# Reading a nanobody interface, mutation by mutation

The target is a bacterial cupin type-2 domain-containing protein. Its binding site spans strands and adjoining loops, mixing hydrophobic and charged side chains.

Target sequence: MDVTNYFPGDEMNLIDLGDGIKRKVTAYSDNLMCVEVHFEEGAVGALHSHPHEQITYILSGRFEFNIGGTKKILSAGDSTYKQPNIEHGAVCLEPGVLLDIFTPSRADFL

Starting nanobody: QVQLQESGGGLVQAGGSLRLSCAASGSTISKDYVGWYRQAPGKQREFVAISWDDSTYDAGSVKGRFTISRDNAKNTVYLQMNSLEPEDTAVYYCNVKESDGRYWGQGTQVTVSA

Predicted complex (target, then binder):
């Protein structure tokens, strides 16, 4: 019954993760989460895996993604899909912002 | 546990060159993201260059002047710095990024005199 439907962006915190990366959870429920990830030039989302399915939409910038060992350079307007537990990472080539969408929610971001 | 030691810093005149080395021990870094950062007094740490796999990328501020390279047999990463300017004066740090963590060296001072 207590469902939050509105997440004003100025009420959500941009958290500095260090090494040129900041994160803001923009909206979520138990089963769905949207996250902005802000990258400076040369910042790295190191190779990792998790059970959550993930879509990334590139709002701005240029990135080299590595998903399951296959590399591709992507820029604003492009998207990726990551299956559960697939190893993935990214290197920021031009500063920008990614929208990461997870199912289920990343409880560790809250 | 990875340990990083930078070397090659020093005092140089503007227009000169230096080569920095970052030697890693305790673990092989050949499959890691390895980069160079710098920090001038009173400023935030700034990205300089990064190497991963067979790829490299240099910050726009140093493009064409600095070249990162890697010798995996020596577990070592280099930064060749040419056409140095006084604004390149900073402590230069080597950094290794893995899924489990990030490791920094102690830094090496580069001072470029006018």
């Amino acid at each position: 019954m207590d469902v939050t439907n509105y997440f004003p962006g100025d009420e959500m915190n941009l958290i500095d993760l260090g090494d040129g990366i900041k994160r803001k959870v923009t909206a979520y429920s138990d089963n769905l989460m949207c996250v902005e990830v802000h990258f400076e030039e040369g910042a790295v989302g190191a190779l990792h895996s998790h059970p959550h399915e993930q879509i990334t939409y590139i709002l701005s910038g240029r990135f080299e993604f590595n998903i399951g060992g296959t590399k591709k350079i992507l820029s604003a307007g492009d998207s990726t899909y990551k299956q559960p537990n697939i190893e993935h990472g990214a290197v920021c080539l031009e500063p920008g912002v990614l929208l990461d969408i997870f199912t289920p929610s990343r409880a560790d971001f809250l | 546990q990875v340990q990083l030691q930078e070397s090659g810093g020093g005092l140089v005149q503007a227009g000169g060159s230096l080569r920095l080395s970052c030697a890693a021990s305790g673990s092989t870094i050949s499959k890691d993201y390895v980069g160079w950062y710098r920090q001038a007094p009173g400023k935030q740490r700034e990205f300089v260059a990064i190497s991963w796999d067979d790829s490299t990328y240099d910050a726009g501020s140093v493009k064409g002047r600095f070249t990162i390279s890697r010798d995996n047999a020596k577990n070592t990463v280099y930064l060749q710095m040419n056409s140095l300017e006084p604004e390149d004066t900073a402590v230069y740090y080597c950094n290794v990024k893995e899924s489990d963590g990030r490791y920094w060296g102690q830094g090496t001072q580069v001072t470029v005199s006018a």

All structures and binding changes here are computed predictions, unconfirmed by experiment. Numbering is sequential along each chain, and residues belong to the nanobody unless marked as the target's. Each variant is built on and compared with the current lead, initially the starting nanobody.

## 1. Tyr33→Asp

If Tyr33→Asp is made in CDR1, predicted binding is far poorer. The tyrosine rests against target Val44, Ala46 and Val91, whereas the mutant cannot be placed reliably. A short, charged side chain probably suits this hydrophobic patch badly.

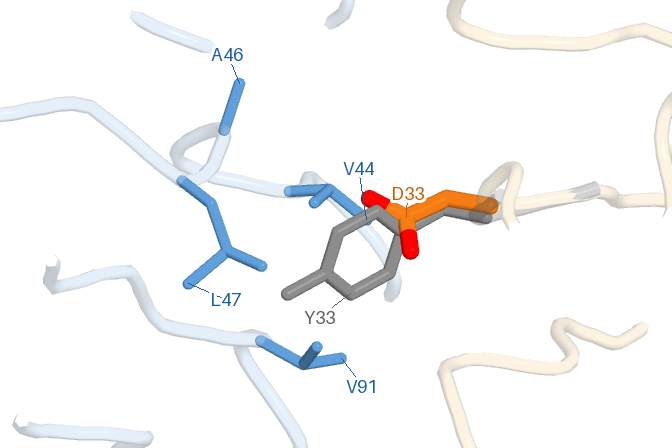
Tyr33→Asp, with the old side chain gray, the new one orange, and target Val44, Ala46, Leu47 and Val91 blue. The close-ups each come from a single predicted structure, whose polar contacts are dashed; the description keeps to bonds found in a majority of the models.

## 2. Ser99→Gly

The modelled interface after Ser99→Gly in CDR3 is about as stable as before. Either residue only grazes target Ala46 and Leu47, suggesting that the hydroxyl contributes little. The lead keeps serine.

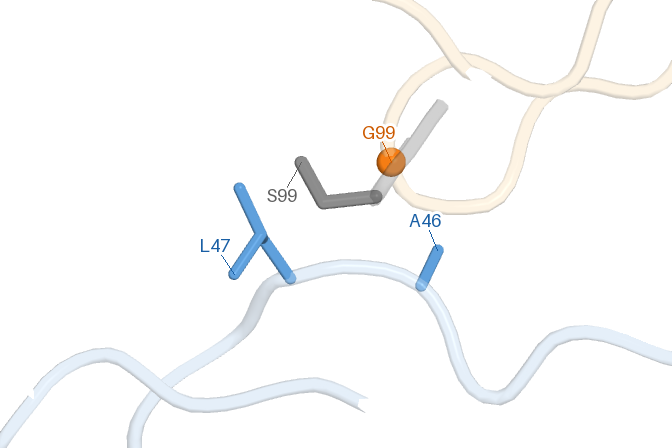
Ser99→Gly beside target Ala46 and Leu47.

## 3. Tyr33→Met and Ala59→Tyr

With Tyr33→Met in CDR1 and Ala59→Tyr in CDR2, the binder is predicted to fall far behind the current lead. One ring leaves the hydrophobic patch and another is added near target Glu41. No dependable complex emerges, and the effects cannot be separated.

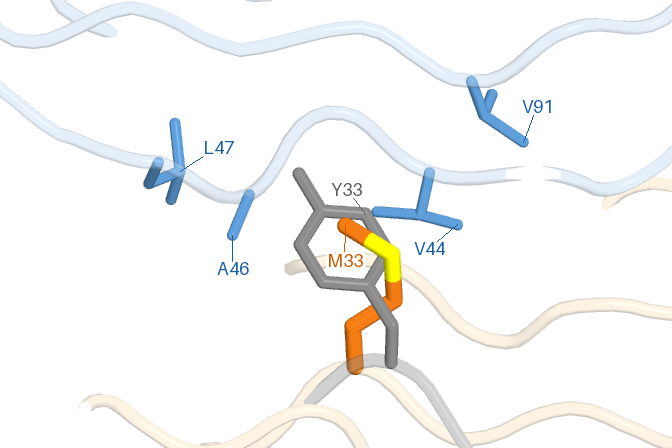
Tyr33→Met beside target Val44, Ala46, Leu47 and Val91.

## 4. Ala59→Arg

The Ala59→Arg mutant has greatly diminished predicted binding. Alanine just reaches target Glu41, so arginine might seem a natural partner, yet the binding geometry becomes uncertain. There may be too little room for it.

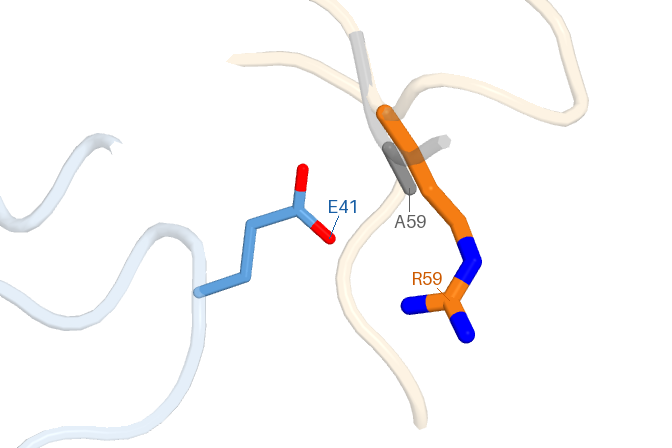
Ala59→Arg beside target Glu41.

## 5. Tyr57→His

If Tyr57→His is made in CDR2, binding is expected to improve, and this variant becomes the lead. Like tyrosine, histidine lies against target Glu41 and Leu93, hydrogen-bonding to the former and to the latter's backbone. These unchanged contacts do not explain the gain, although elsewhere Lys97 acquires a salt bridge with target Asp19.

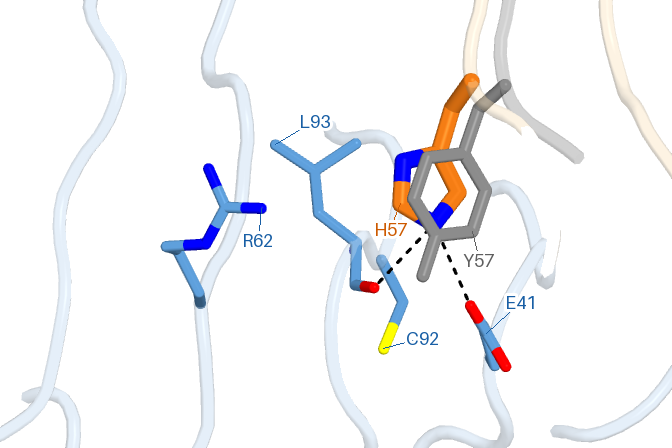
Tyr57→His beside target Glu41, Arg62, Cys92 and Leu93.

## 6. His57→Ser

The interface after His57→Ser is predicted to be far less stable. Serine loses the hydrogen bonds and only brushes target Leu93, probably because it is too short. Despite a new contact between Ile50 and target Val91, the variant is dropped.

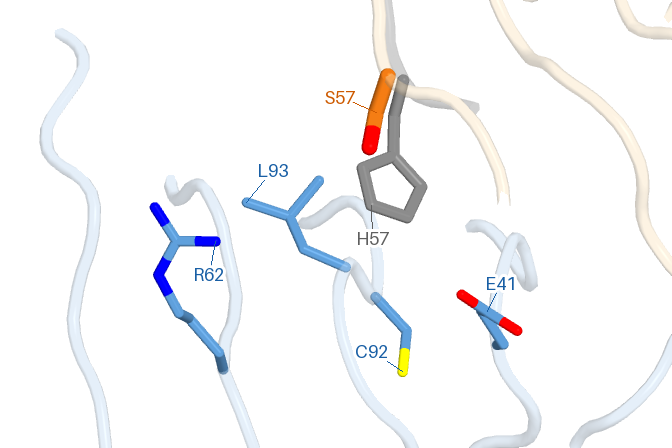
His57→Ser beside target Glu41 and Leu93.

## 7. Lys31→Arg and Lys97→Ala

With Lys31→Arg in CDR1 and Lys97→Ala in CDR3, the binder is predicted to outperform the current lead, and both are kept. Lys31 has no steady partner, whereas arginine forms a salt bridge with target Glu87. Ala97 gives up the bridge to target Asp19 but still meets target Val44.

Elsewhere, Tyr33 gains a hydrogen bond to the backbone of target Ala90, and Ile50 settles against target Val91. Neither mutation can be credited alone.

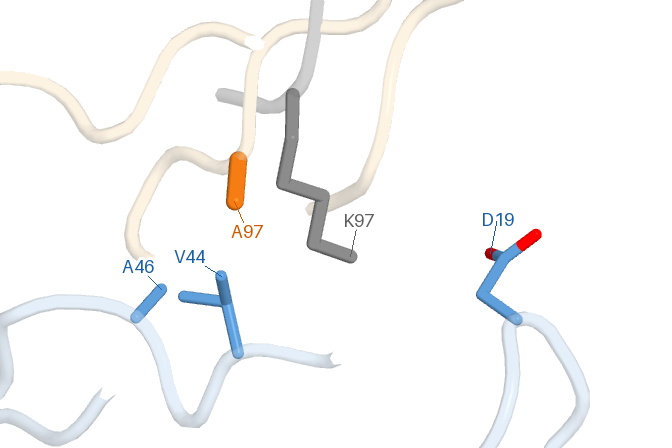
Lys97→Ala beside target Asp19, Val44 and Ala46.

## 8. Ala59→Pro and Ser99→Gly

The mutant combining Ala59→Pro and Ser99→Gly has diminished predicted binding. Position 59 still skims target Glu41, while position 99 loses a faint contact with target His48. Glycine was neutral earlier, so proline's backbone constraint is the likelier cause, though the contacts do not settle it.

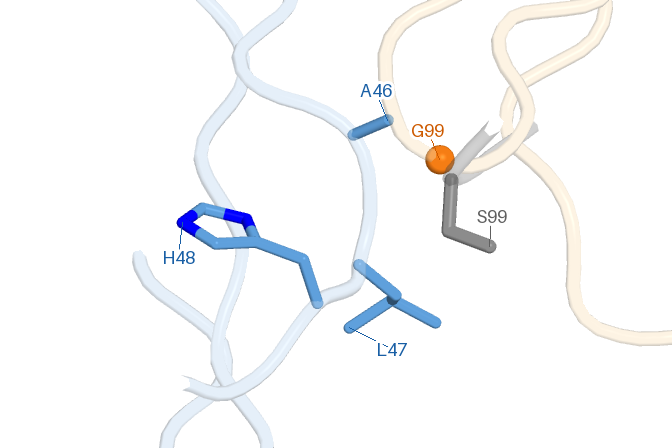
Ser99→Gly beside target Ala46, Leu47 and His48.

## 9. Arg31→Lys and Arg102→Asn

If Arg31→Lys is made along with Arg102→Asn in CDR3, expected binding is comparable, and the lead stands. The salt bridges to target Glu87 and Asp19 disappear, as does a hydrogen bond to the backbone of target Val44. Asn102 instead hydrogen-bonds to target Asp19, which may partly compensate.

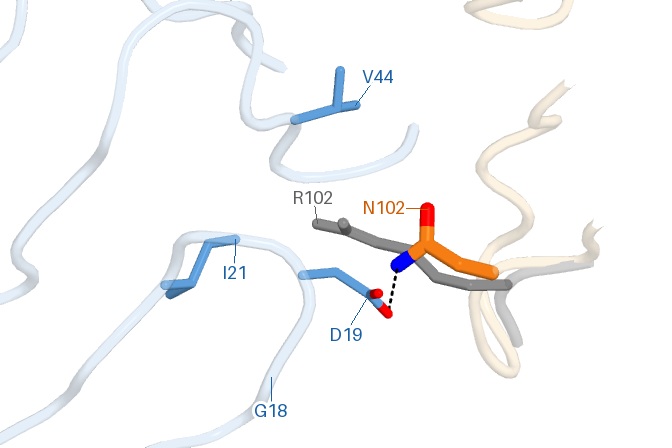
Arg102→Asn beside target Gly18, Asp19, Ile21 and Val44.

## 10. Ser55→Phe and His57→Arg

The computed interface after Ser55→Phe and His57→Arg, both in CDR2, is far less stable. Ser55 lies at the edge of target Glu64 and Lys71, and His57 bonds to target Glu41 and Leu93. The larger replacements may crowd this region, but there is no trustworthy structure to check.

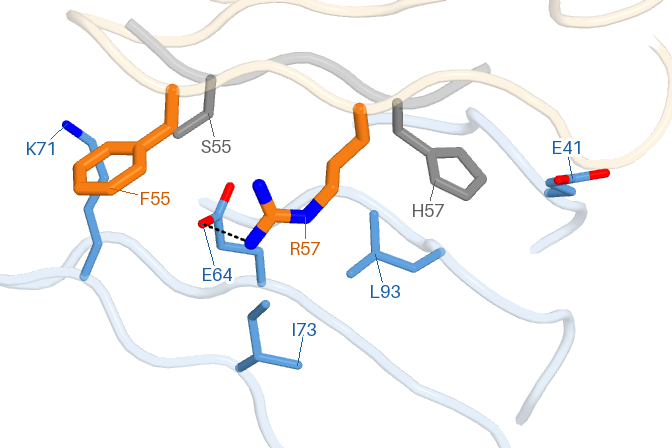
Ser55→Phe and His57→Arg beside target Glu41, Glu64, Lys71 and Leu93.

## 11. Arg31→Thr

With Arg31→Thr in place, the binder is predicted to underperform the current lead. The bridge to target Glu87 goes, along with Tyr33's hydrogen bond to target Ala90. Since lysine is tolerated in variant 9, a long, positive side chain may matter more than the bridge itself.

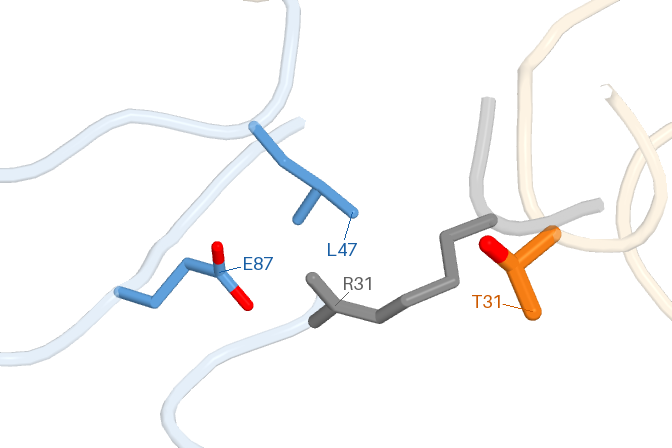
Arg31→Thr beside target Leu47 and Glu87.

## 12. Tyr33→Met and Asp53→Asn

The mutant pairing Tyr33→Met with Asp53→Asn in CDR2 has sharply diminished predicted binding. Methionine reaches the hydrophobic patch but loses the hydrogen bond to target Ala90, and neutral asparagine forfeits a salt bridge with target Lys71. Trp52 and His57 also lose hydrogen bonds. Either mutation could be responsible.

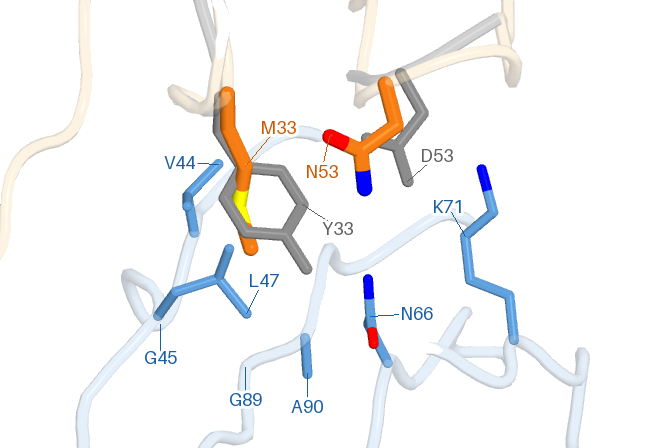
Tyr33→Met and Asp53→Asn beside target Val44, Asn66, Lys71 and Ala90.

## 13. Tyr33→His

If Tyr33→His is made, binding is expected to be far poorer. Tyrosine spans target Val44, Leu47, Gly89, Ala90 and Val91, while histidine keeps only the valines and misses the backbone hydrogen bond. Arg31's salt bridge also breaks. A smaller aromatic ring apparently lacks the reach.

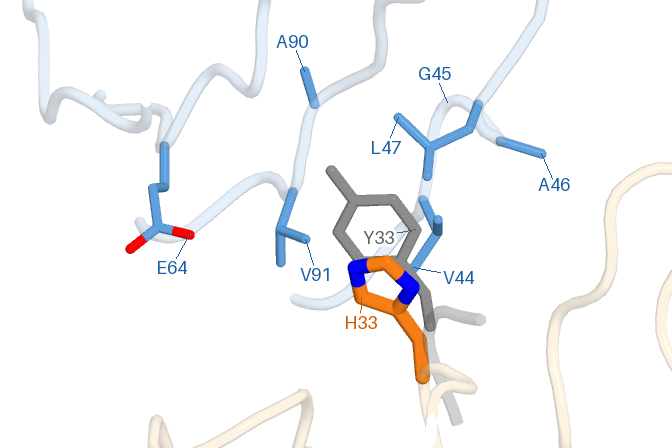
Tyr33→His beside target Val44, Leu47, Ala90 and Val91.

## 14. Tyr33→Leu

The modelled interface after Tyr33→Leu is much less stable. Leucine likewise retains only target Val44 and Val91. Trp52 shifts to new contacts and loses its hydrogen bond to target Glu64, while Asp53 loses its salt bridge. Hydrophobicity alone seems insufficient here.

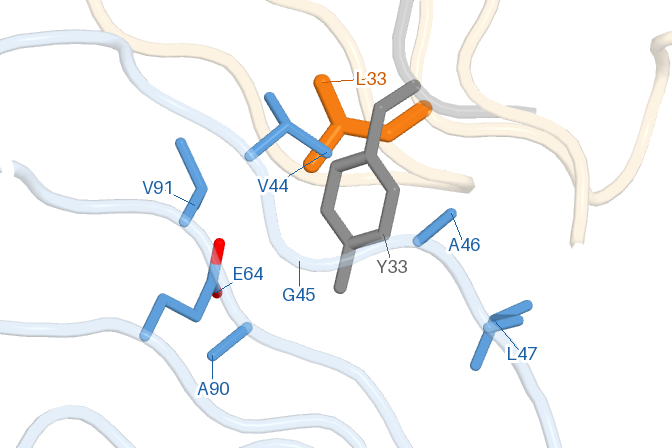
Tyr33→Leu beside target Val44, Glu64, Ala90 and Val91.

## 15. Asp54→Glu

With Asp54→Glu in CDR2, the binder is predicted to roughly match the current lead, which stays. The longer acid loses the salt bridge to target Lys71, and Ala97 parts from target Val44. The bridge may be dispensable because Asp53 also pairs with that lysine.

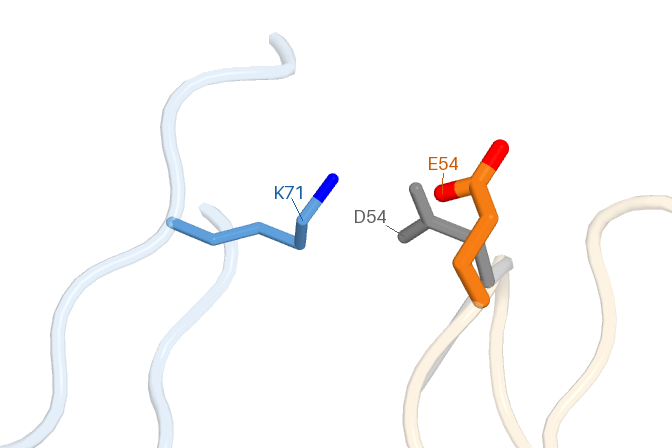
Asp54→Glu beside target Lys71.

## 16. Arg31→Ser and Tyr33→Lys

In the mutant carrying Arg31→Ser and Tyr33→Lys, predicted binding is greatly diminished, with no reliable placement on the target. Target Glu87 loses its partner, and a charge replaces the ring over the hydrophobic patch. Both changes plausibly hurt.

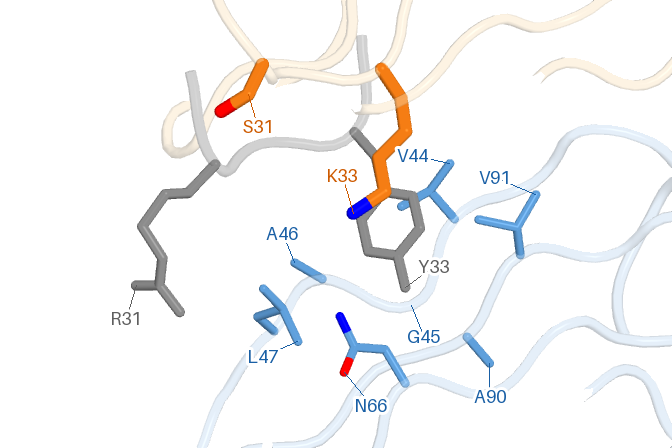
Arg31→Ser and Tyr33→Lys beside target Val44, Leu47, Ala90 and Val91.

## 17. Tyr33→Ser and Ala97→Lys

The interface after Tyr33→Ser and Ala97→Lys is computed to be far less stable. Lysine restores the bridge to target Asp19, but serine holds only target Val44, and Trp52 and His57 lose hydrogen bonds. The recovered charge pair apparently cannot offset these losses.

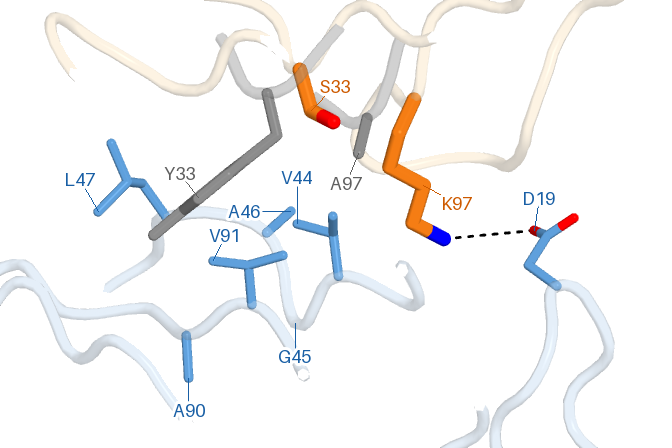
Tyr33→Ser and Ala97→Lys beside target Asp19, Val44, Ala90 and Val91.

## 18. Trp52→Ile

With Trp52→Ile in CDR2, the binder is predicted to outperform the current lead, and replaces it. Tryptophan hydrogen-bonds to target Glu64 and leans on target Val91 and Leu93, whereas isoleucine makes only glancing contacts.

The neighbours change too. Ser55 meets target Lys71, and both Ser55 and His57 now hydrogen-bond to target Glu64, with His57 releasing its bonds to target Glu41 and Leu93. Removing the bulky ring plausibly lets the loop fit better.

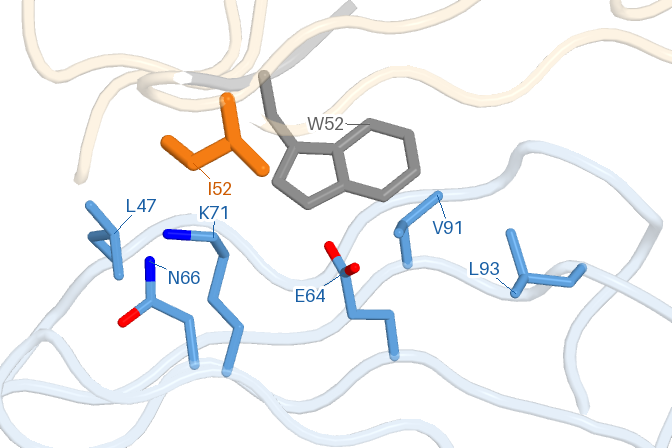
Trp52→Ile beside target Glu64, Lys71, Val91 and Leu93.

## 19. Tyr33→Leu and Glu98→Asn

The mutant combining Tyr33→Leu with Glu98→Asn in CDR3 has far weaker predicted binding, and its position on the target is unresolved. Glu98 only skirts target Ala46, while Tyr33 covers the hydrophobic patch. Variant 14 suggests that leucine alone could account for the drop.

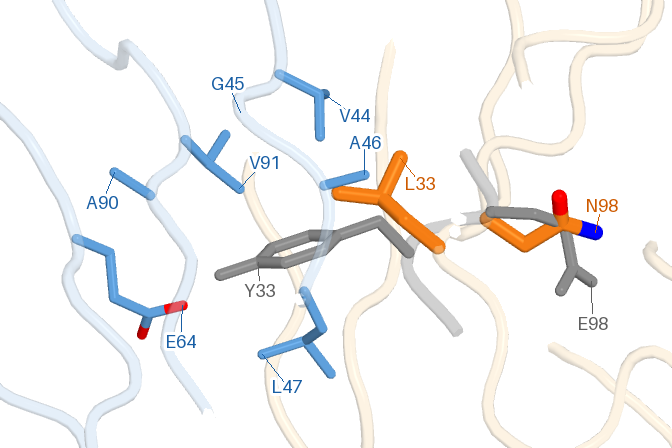
Tyr33→Leu and Glu98→Asn beside target Val44, Ala46, Ala90 and Val91.

## What this target wants from a binder

The best design is variant 18, carrying Lys31→Arg, Trp52→Ile, Tyr57→His and Lys97→Ala. Its predicted binding is far better than the starting nanobody's, and its interface is modelled with confidence.

Final nanobody: QVQLQESGGGLVQAGGSLRLSCAASGSTISRDYVGWYRQAPGKQREFVAISIDDSTHDAGSVKGRFTISRDNAKNTVYLQMNSLEPEDTAVYYCNVAESDGRYWGQGTQVTVSA

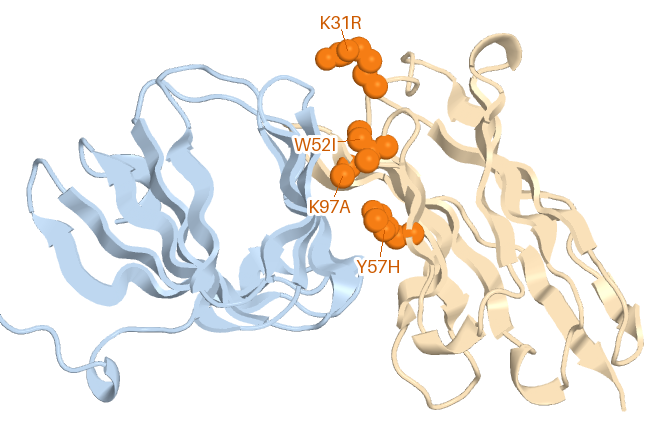
The final complex, with the target pale blue, the binder pale orange and the mutated side chains as orange spheres.

Above all, the predictions favor tyrosine at position 33, covering the patch around target Val44 and Val91 while hydrogen-bonding to the backbone of target Ala90. Every variant that replaces it fares far worse.

In CDR2, they favor isoleucine over tryptophan at 52 and histidine over tyrosine or serine at 57. Ser55 and His57 then serve target Glu64, while Asp53 and the apparently more dispensable Asp54 pair with target Lys71.

Elsewhere, they favor a long, positive side chain at 31, near target Glu87, and accommodate a small alanine at 97. Arg102 and framework Trp104 meet target Asp19, while framework Tyr37 and Phe47 engage the stretch around target Gly42.

The predictions argue against bulky residues, and probably proline, at 59, and against enlarging 55 and 57 together. They also caution against judging a side chain by its own contacts alone, since a smaller one can leave its neighbours better placed.